Side-chain substitutions in a minibinder for UPF0102 protein EQM14_07320

The starting design is a helical minibinder of 67 residues with no reliably modelled position on its target, the Bacillota UPF0102 protein EQM14_07320. Every structure and change in binding here comes from computation, not experiment.

Target: MNNGLGPLGETYAAEYLRKQGFQILERNYRSRFGEIDIIAENGQYIVFAEVKTRRASSLAEPEEAVTPGKQKKIAKTALLYLQKHPTRLQPRFDVIGIVAAGTGSAVQSLRHVKDAFSYPSYY

Starting design: MKTKRELVEELVEKLKGKNPSKKELYKAAKEAAKENFGEKFDEKSEKDRDFVFQLLLTLVARLNVRQ

Folding the sequences together gives this model.
């Protein structure tokens, strides 16, 4: 857990999503199975986003992928959310990667990976 | 063979107004996938489990689900 870094990244990601036309429905939505950093919707999708933030001064580790275990926890939590909030919007799981400056609160880059995980069928 | 979207619409039509439980939805999704893919379907494989889970996720989003 990064002291102060996680909330910085989540706030920046939420603002980014708003600029992309999403409405933020939840931040840090928790269930007995896990949590989802941001839940947001636009006219087509309801998005369950994982936010990953790191400092640029740390040589970036190759940890931007969400582990299969974490993916399942997010998916179970999303299922509980959708049961309580029915919608015709298509569910989608995204990852938003944020690189913060070595010090301070500036963001150097953001990468939005749409449809970043789930086990989509190749049928 | 039907797409995920076609399976979802069929299941929603079949189950709307019935207030299925989550377990009933999972069973229905699994049966639909098994019927759709026939002998190729393997409920033990990660790929087929994930397809069934994606059906379940979408069905829960579309229906009134009984606890």
């Amino acid at each position: 857990m990064n002291n102060g870094l996680g909330p910085l990244g989540e706030t920046y990601a939420a603002e980014y999503l708003r600029k992309q036309g999403f409405q933020i429905l939840e931040r840090n939505y928790r269930s007995r199975f896990g949590e989802i950093d941001i839940i947001a919707e636009n006219g087509q999708y309801i998005v369950f986003a994982e936010v990953k933030t790191r400092r640029a001064s740390s040589l970036a580790e190759p940890e931007e992928a969400v582990t299969p275990g974490k993916q399942k926890k997010i998916a179970k939590t999303a299922l509980l959310y959708l049961q309580k909030h029915p919608t015709r919007l298509q569910p989608r799981f995204d990852v938003i990667g944020i690189v913060a400056a070595g010090t301070g609160s500036a963001v150097q880059s953001l990468r939005h990976v749409k449809d970043a995980f789930s086990y989509p069928s190749y049928y | 063979m039907k797409t995920k979207r076609e399976l979802v619409e069929e299941l929603v039509e079949k189950l709307k107004g019935k207030n299925p439980s989550k377990k009933e939805l999972y069973k229905a999704a699994k049966e639909a996938a098994k019927e759709n893919f026939g002998e190729k379907f393997d409920e033990k494989s990660e790929k087929d489990r994930d397809f069934v889970f994606q059906l379940l996720l979408t069905l829960v989003a579309r229906l009134n689900v009984r606890q």

All substitutions are in the binder. Each design is made from and compared with the baseline, the best design so far.

Design 1. Glutamine 54 to asparagine and leucine 56 to threonine shorten side chains in helix 3, where no contacts can be assigned. What is the expected effect on binding? Result: It is likely impaired. The binder remains unplaced, so the structure offers no explanation.

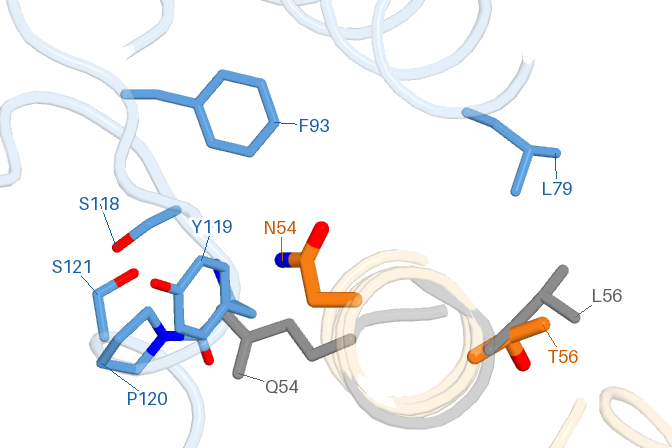
Glutamine 54 to asparagine and leucine 56 to threonine near the target's Leu79, Phe93 and Tyr119, with old side chains gray, new ones orange and target residues blue. Throughout, dashed lines are the polar contacts of just the one model drawn; some don't hold up in repeat predictions, and the text doesn't count them.

Design 2. Lysine 22 to isoleucine in helix 2 accompanies threonine 58 to glycine in helix 3, neither with known partners. How does predicted affinity respond? Result: It decreases, and the pose stays uncertain. Glycine tends to destabilize helices, which may contribute.

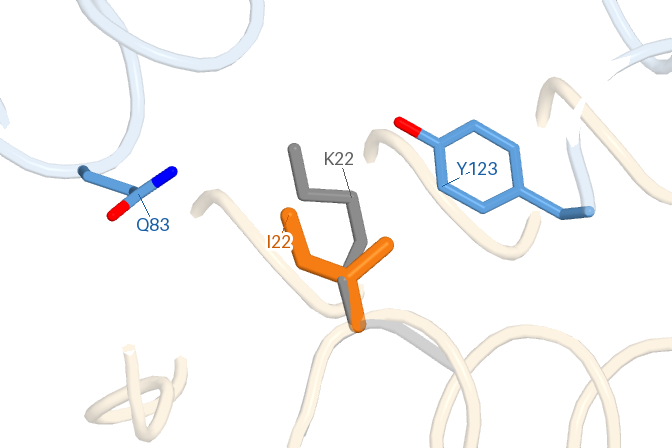
Lysine 22 to isoleucine, with the target's Gln83 and Tyr123.

Design 3. Leucine 57 to arginine and alanine 61 to glycine alter helix 3, still without defined contacts. Do they compromise predicted binding? Result: Yes. No dependable pose emerges, though trading a hydrophobic side chain for a charge while loosening the helix could plausibly hurt.

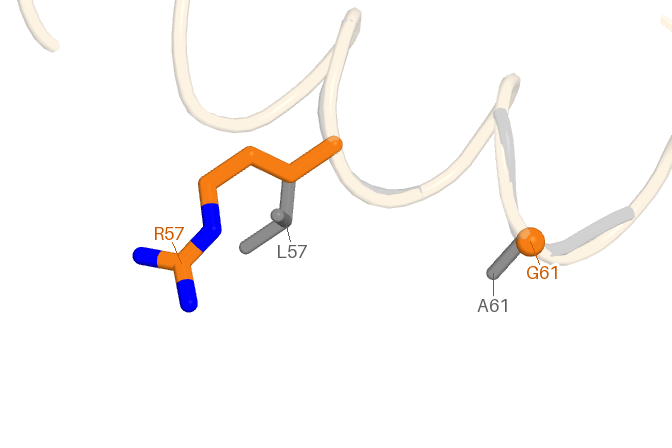
Leucine 57 to arginine and alanine 61 to glycine, with no target residue close enough to draw.

Design 4. Arginine 62 to phenylalanine ends helix 3 with an aromatic ring, and glutamine 67 to histidine alters the tail. Neither original residue has an assigned partner. Does predicted binding improve? Result: No, it worsens. With the binder still unplaced, the cause is unclear.

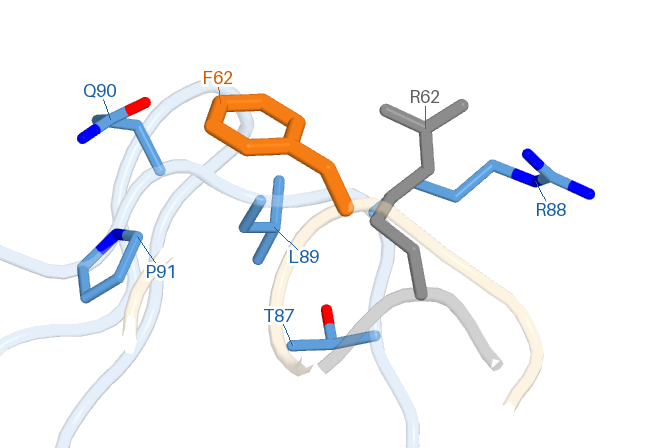
Arginine 62 to phenylalanine, with target residues Thr87 through Pro91.

Design 5. Lysine 47 to serine and aspartate 48 to serine remove opposite charges, with no established contacts, from helix 3. Is the binder expected to bind more or less avidly? Result: Apparently neither. The serines make no lasting contact with the target, which fits the neutral prediction.

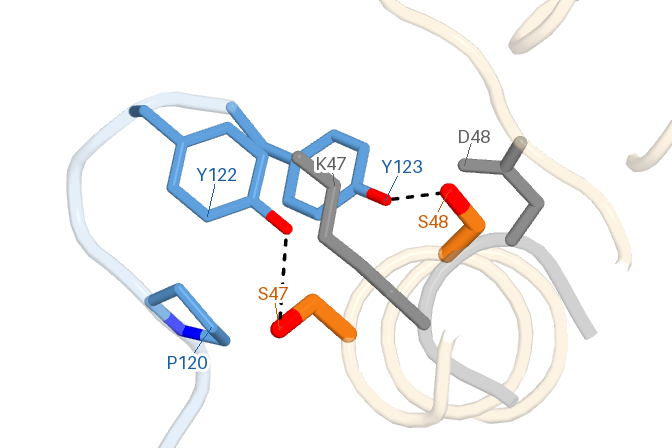
Lysine 47 to serine and aspartate 48 to serine, with the target's Pro120, Tyr122 and Tyr123.

Design 6. Glutamate 46 to glutamine and aspartate 48 to glutamate are conservative changes in the same stretch, again without known partners. Are they worth keeping for binding? Result: Not especially; predicted binding barely changes. The pose is unresolved, and this stretch seems tolerant of polar exchanges.

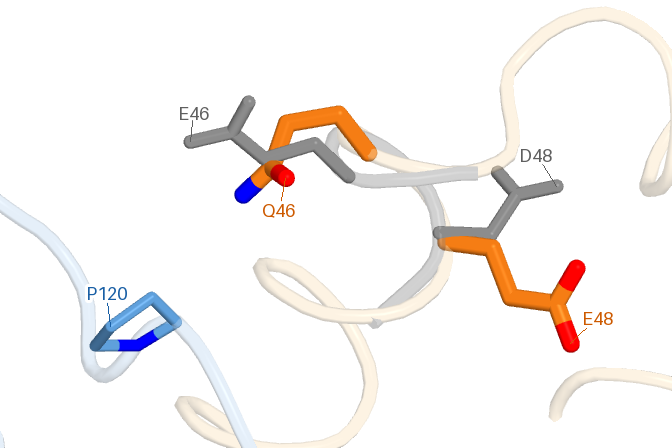
Glutamate 46 to glutamine and aspartate 48 to glutamate, with the target's Pro120.

Design 7. Aspartate 50 to serine removes a charge and alanine 61 to leucine adds bulk, both at helix 3 positions with undefined contacts. How is binding expected to compare with the baseline? Result: It is likely weaker. No reliable pose shows which substitution is responsible.

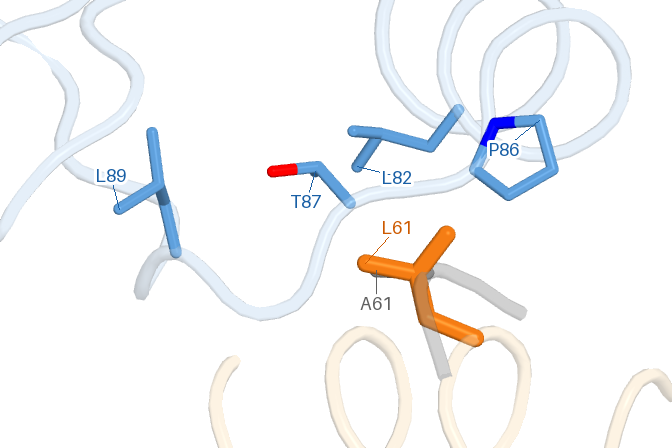
Alanine 61 to leucine, with the target's Leu82, Pro86, Thr87 and Leu89.

Design 8. Arginine 49 to lysine keeps a positive charge, while threonine 58 to tryptophan adds a large ring. Neither old residue has identifiable contacts. What happens to predicted affinity? Result: It increases, and this becomes the baseline. Trp58 hydrogen bonds to the backbone of the target's Arg88 and Leu89 and lies against Leu89, Gln90 and Pro91, while Lys49 finds no consistent partner. Tryptophan's broad face and ring NH probably anchor the binder, though the substitutions are not tested separately.

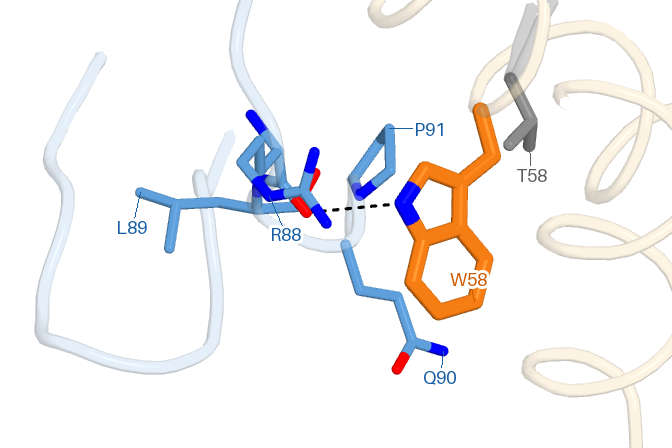
Threonine 58 to tryptophan, with the target's Arg88, Leu89, Gln90 and Pro91.

Design 9. Glutamate 9 to tyrosine accompanies arginine 62 to lysine. Glu9 in helix 1 grazes the target's Arg88, and Arg62 rests against it despite their like charges. Does predicted binding suffer? Result: Yes, severely, and the pose becomes uncertain. Removing the acid may leave neighboring positive charges uncompensated, or lysine may lack the flat group that lets arginines stack.

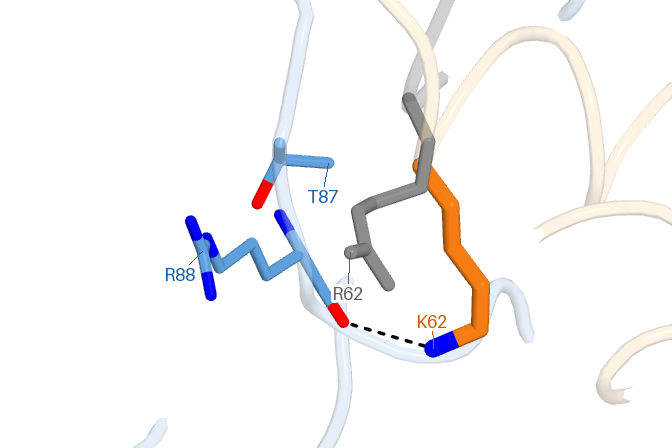
Arginine 62 to lysine, with the target's Thr87 and Arg88.

Design 10. Lysine 49 to valine changes a residue with no stable contact, and arginine 62 to histidine changes one lying against the target's Arg88. Does predicted binding improve? Result: No, it becomes much worse, and the binder loses its defined position. Replacing Arg62 is common to this design and the previous one, suggesting that its packing outweighs the repulsion, although valine's poor fit to helices could also matter.

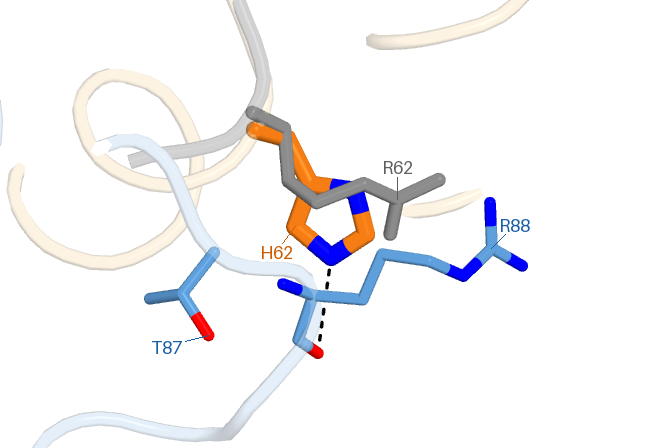
Arginine 62 to histidine, with the target's Thr87 and Arg88.

Design 11. Lysine 49 to phenylalanine accompanies alanine 61 to valine. Lys49 has no regular partner, while Ala61 sits against the target's Leu82 and shares a backbone hydrogen bond with Thr87. Is modelled binding more or less avid? Result: Far less avid, it seems, with no trustworthy pose. Where backbones approach so closely, a branched side chain may not fit, but Phe49 could share the blame.

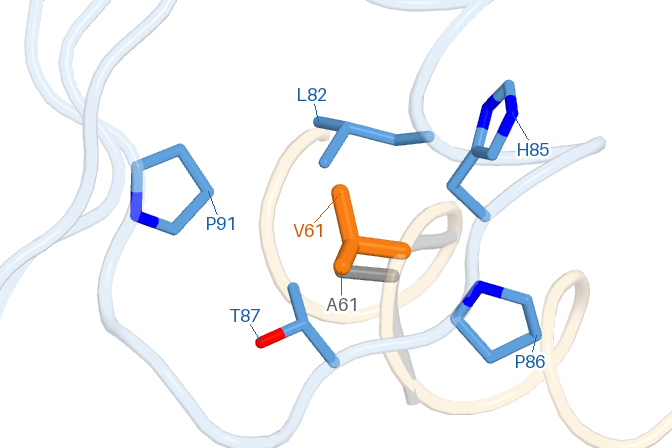
Alanine 61 to valine, overlaid on the baseline pose with the target's Leu82, Pro86 and Thr87.

Design 12. Lysine 4 to arginine and lysine 22 to valine change residues that only brush the target's Gln90 and Gln83, respectively. Are they worth adopting? Result: No, predicted binding declines. Arg4 holds no contact, and Val22 still skims Gln83. Trp58 loses its hydrogen bond to the target's Arg88 and its packing on Leu89, so these peripheral changes may unsettle the anchor.

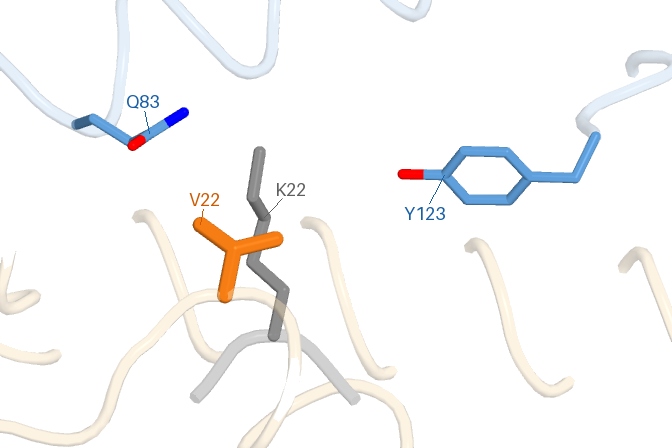
Lysine 22 to valine, with the target's Gln83 and Tyr123.

Design 13. Aspartate 50 to serine changes a residue resting on the target's Ser118, and leucine 63 to glycine removes a loop side chain with no persistent contact. What is the expected binding outcome? Result: It is likely much improved, and this becomes the baseline. Ser50 stays against the target's Ser118, and Gly63 lightly touches Pro86. These contacts hardly explain so large a gain. Shedding a charge at the interface or freeing the backbone after helix 3 might help.

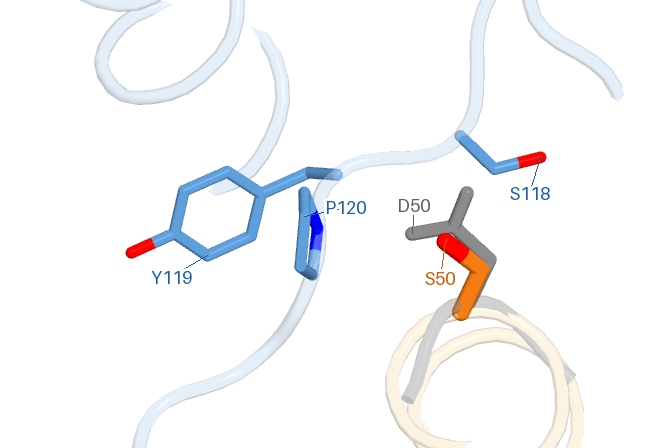
Aspartate 50 to serine, with the target's Ser118, Tyr119 and Pro120.

Design 14. Valine 8 to isoleucine enlarges a residue that does not engage the target, and lysine 22 to tyrosine replaces one at the edge of the target's Gln83. How does predicted affinity respond? Result: It falls sharply. Ile8 still has no partner, Tyr22 packs against the target's Leu79, and Ser50 gains a hydrogen bond to Ser118, but the binder's Val65 loses its packing on Gln83. The contacts leave the size of the loss unexplained; added contact need not mean a better design.

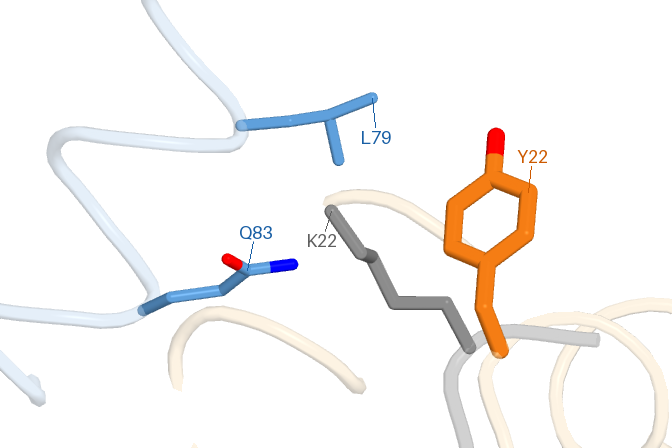
Lysine 22 to tyrosine, with the target's Leu79 and Gln83.

Design 15. Tyrosine 26 to isoleucine accompanies tryptophan 58 to asparagine. Tyr26 in helix 2 leans on the target's Tyr123, and Trp58 holds the target's stretch from Arg88 to Pro91. Is predicted binding compromised? Result: Yes, heavily. Ile26 still meets Tyr123, and Asn58 and the binder's Gln54 hydrogen bond to the target's Gln90. The tryptophan's packing and bonds to the backbone are gone, probably the main cost, though losing the Tyr26 ring may add to it.

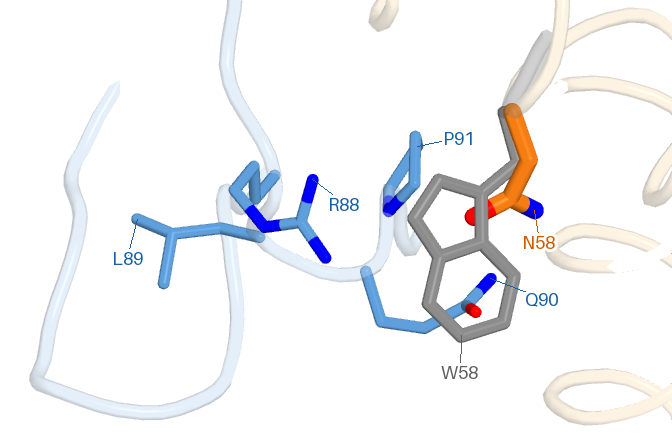
Tryptophan 58 to asparagine, with target residues Arg88 through Pro91.

Design 16. Valine 65 to histidine and glutamine 67 to threonine alter the tail, where Val65 packs against the target's Gln83 and Gln67 just reaches it. Does predicted binding improve? Result: No, it worsens. His65 grazes the target's Arg88 instead, and Thr67 has no steady partner. Releasing Gln83 may cost more than is recovered by a hydrogen bond from Ser50 to the target's Ser118.

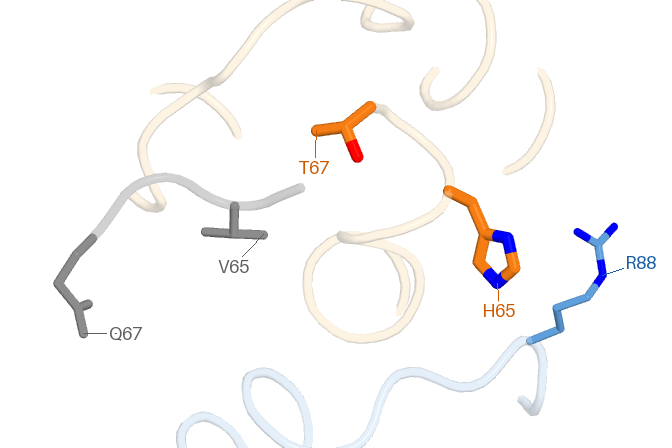
Valine 65 to histidine and glutamine 67 to threonine, with the target's Arg88.

Design 17. Leucine 56 to phenylalanine accompanies leucine 57 to isoleucine. Leu56 touches the target's Tyr123, and Leu57 sits among its Leu79, Leu82, Pro91 and Phe93. Is modelled binding more or less avid? Result: More avid, it seems, and this becomes the baseline. Ile57 keeps the same partners, while Phe56 spans the target's Leu79 and Tyr123, probably covering this hydrophobic surface more fully. Elsewhere, Lys23 gains packing on the target's Tyr123 and Ser50 bonds to Ser118, while Phe53 and Val60 lose the target's Ala75 and Leu82, respectively. The gain belongs to the pair of substitutions.

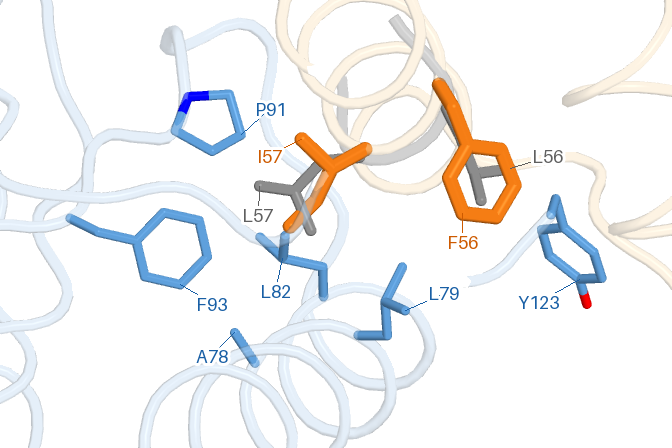
Leucine 56 to phenylalanine and leucine 57 to isoleucine, with the target's Leu79, Leu82, Pro91, Phe93 and Tyr123.

Design 18. Alanine 61 to serine accompanies valine 65 to lysine. Ala61 contacts the target's Leu82 and Thr87, and Val65 now only brushes Gln83. Are these worth keeping? Result: No, predicted binding declines steeply. Ser61 keeps alanine's contacts and adds a hydrogen bond to the backbone of Thr87, while Lys65 has no lasting partner. Burying a hydroxyl beside Leu82 may cost more than that bond returns, or the new charge in the tail may be unfavorable.

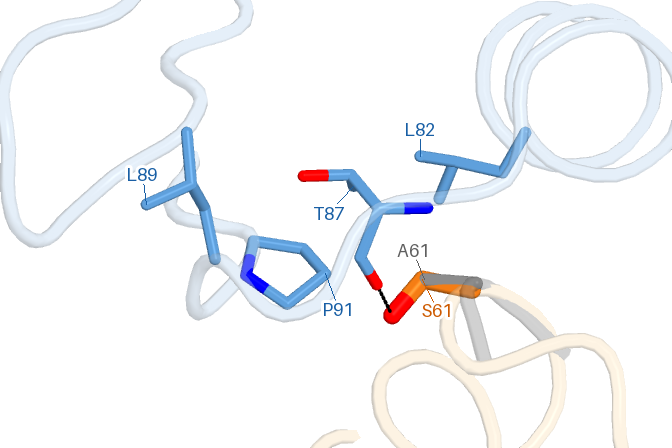
Alanine 61 to serine, with the target's Leu82, Thr87, Leu89 and Pro91.

The best overall is design 17, which carries Lys49, Ser50, Phe56, Ile57, Trp58 and Gly63. It has a confidently modelled interface and is predicted to bind far better than the starting design.

Final design: MKTKRELVEELVEKLKGKNPSKKELYKAAKEAAKENFGEKFDEKSEKDKSFVFQLFIWLVARGNVRQ

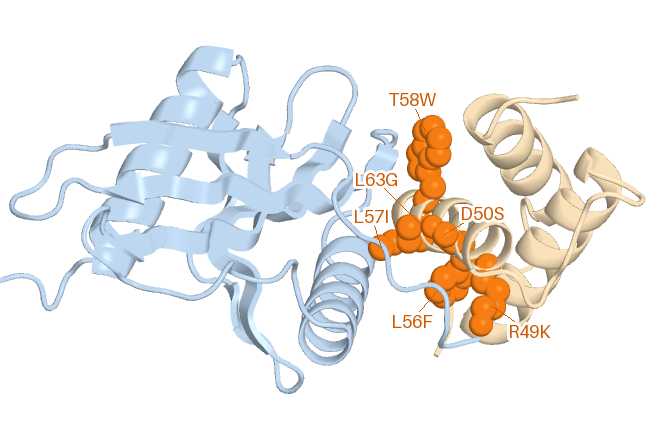
The final complex, with the target pale blue, the binder pale orange and side chains that differ from the start as orange spheres.

The predictions favor a hydrophobic face on binder helix 3. Phe53 meets the target's Phe93 and Tyr119, Phe56 bridges Leu79 and Tyr123, Ile57 fills the patch of Leu79, Leu82, Pro91 and Phe93, and Val60 adds cover on Leu79. Position 58 is best served by tryptophan, which both packs and hydrogen bonds along the target's Arg88 to Pro91. Position 61 favors small, nonpolar alanine, close to the target's Leu82 and Thr87.

Around this core, the models favor Arg62 against the target's Arg88, with Glu9 forming a salt bridge to that same residue. Small, neutral Ser50 bonds to the target's Ser118, Lys49 rests on Pro120, and Lys23 and Tyr26 lie against Tyr123. Glycine is favored at binder position 63, in combination with Ser50.

Since every substitution comes paired, the cautions are inferences. The predictions disfavor shrinking Trp58, replacing Ala61 or Arg62, putting polar or charged residues at 56, 57 or 65, and exchanging Lys22 for a hydrophobic or aromatic residue. Extra hydrogen bonds do not appear to make up for lost packing.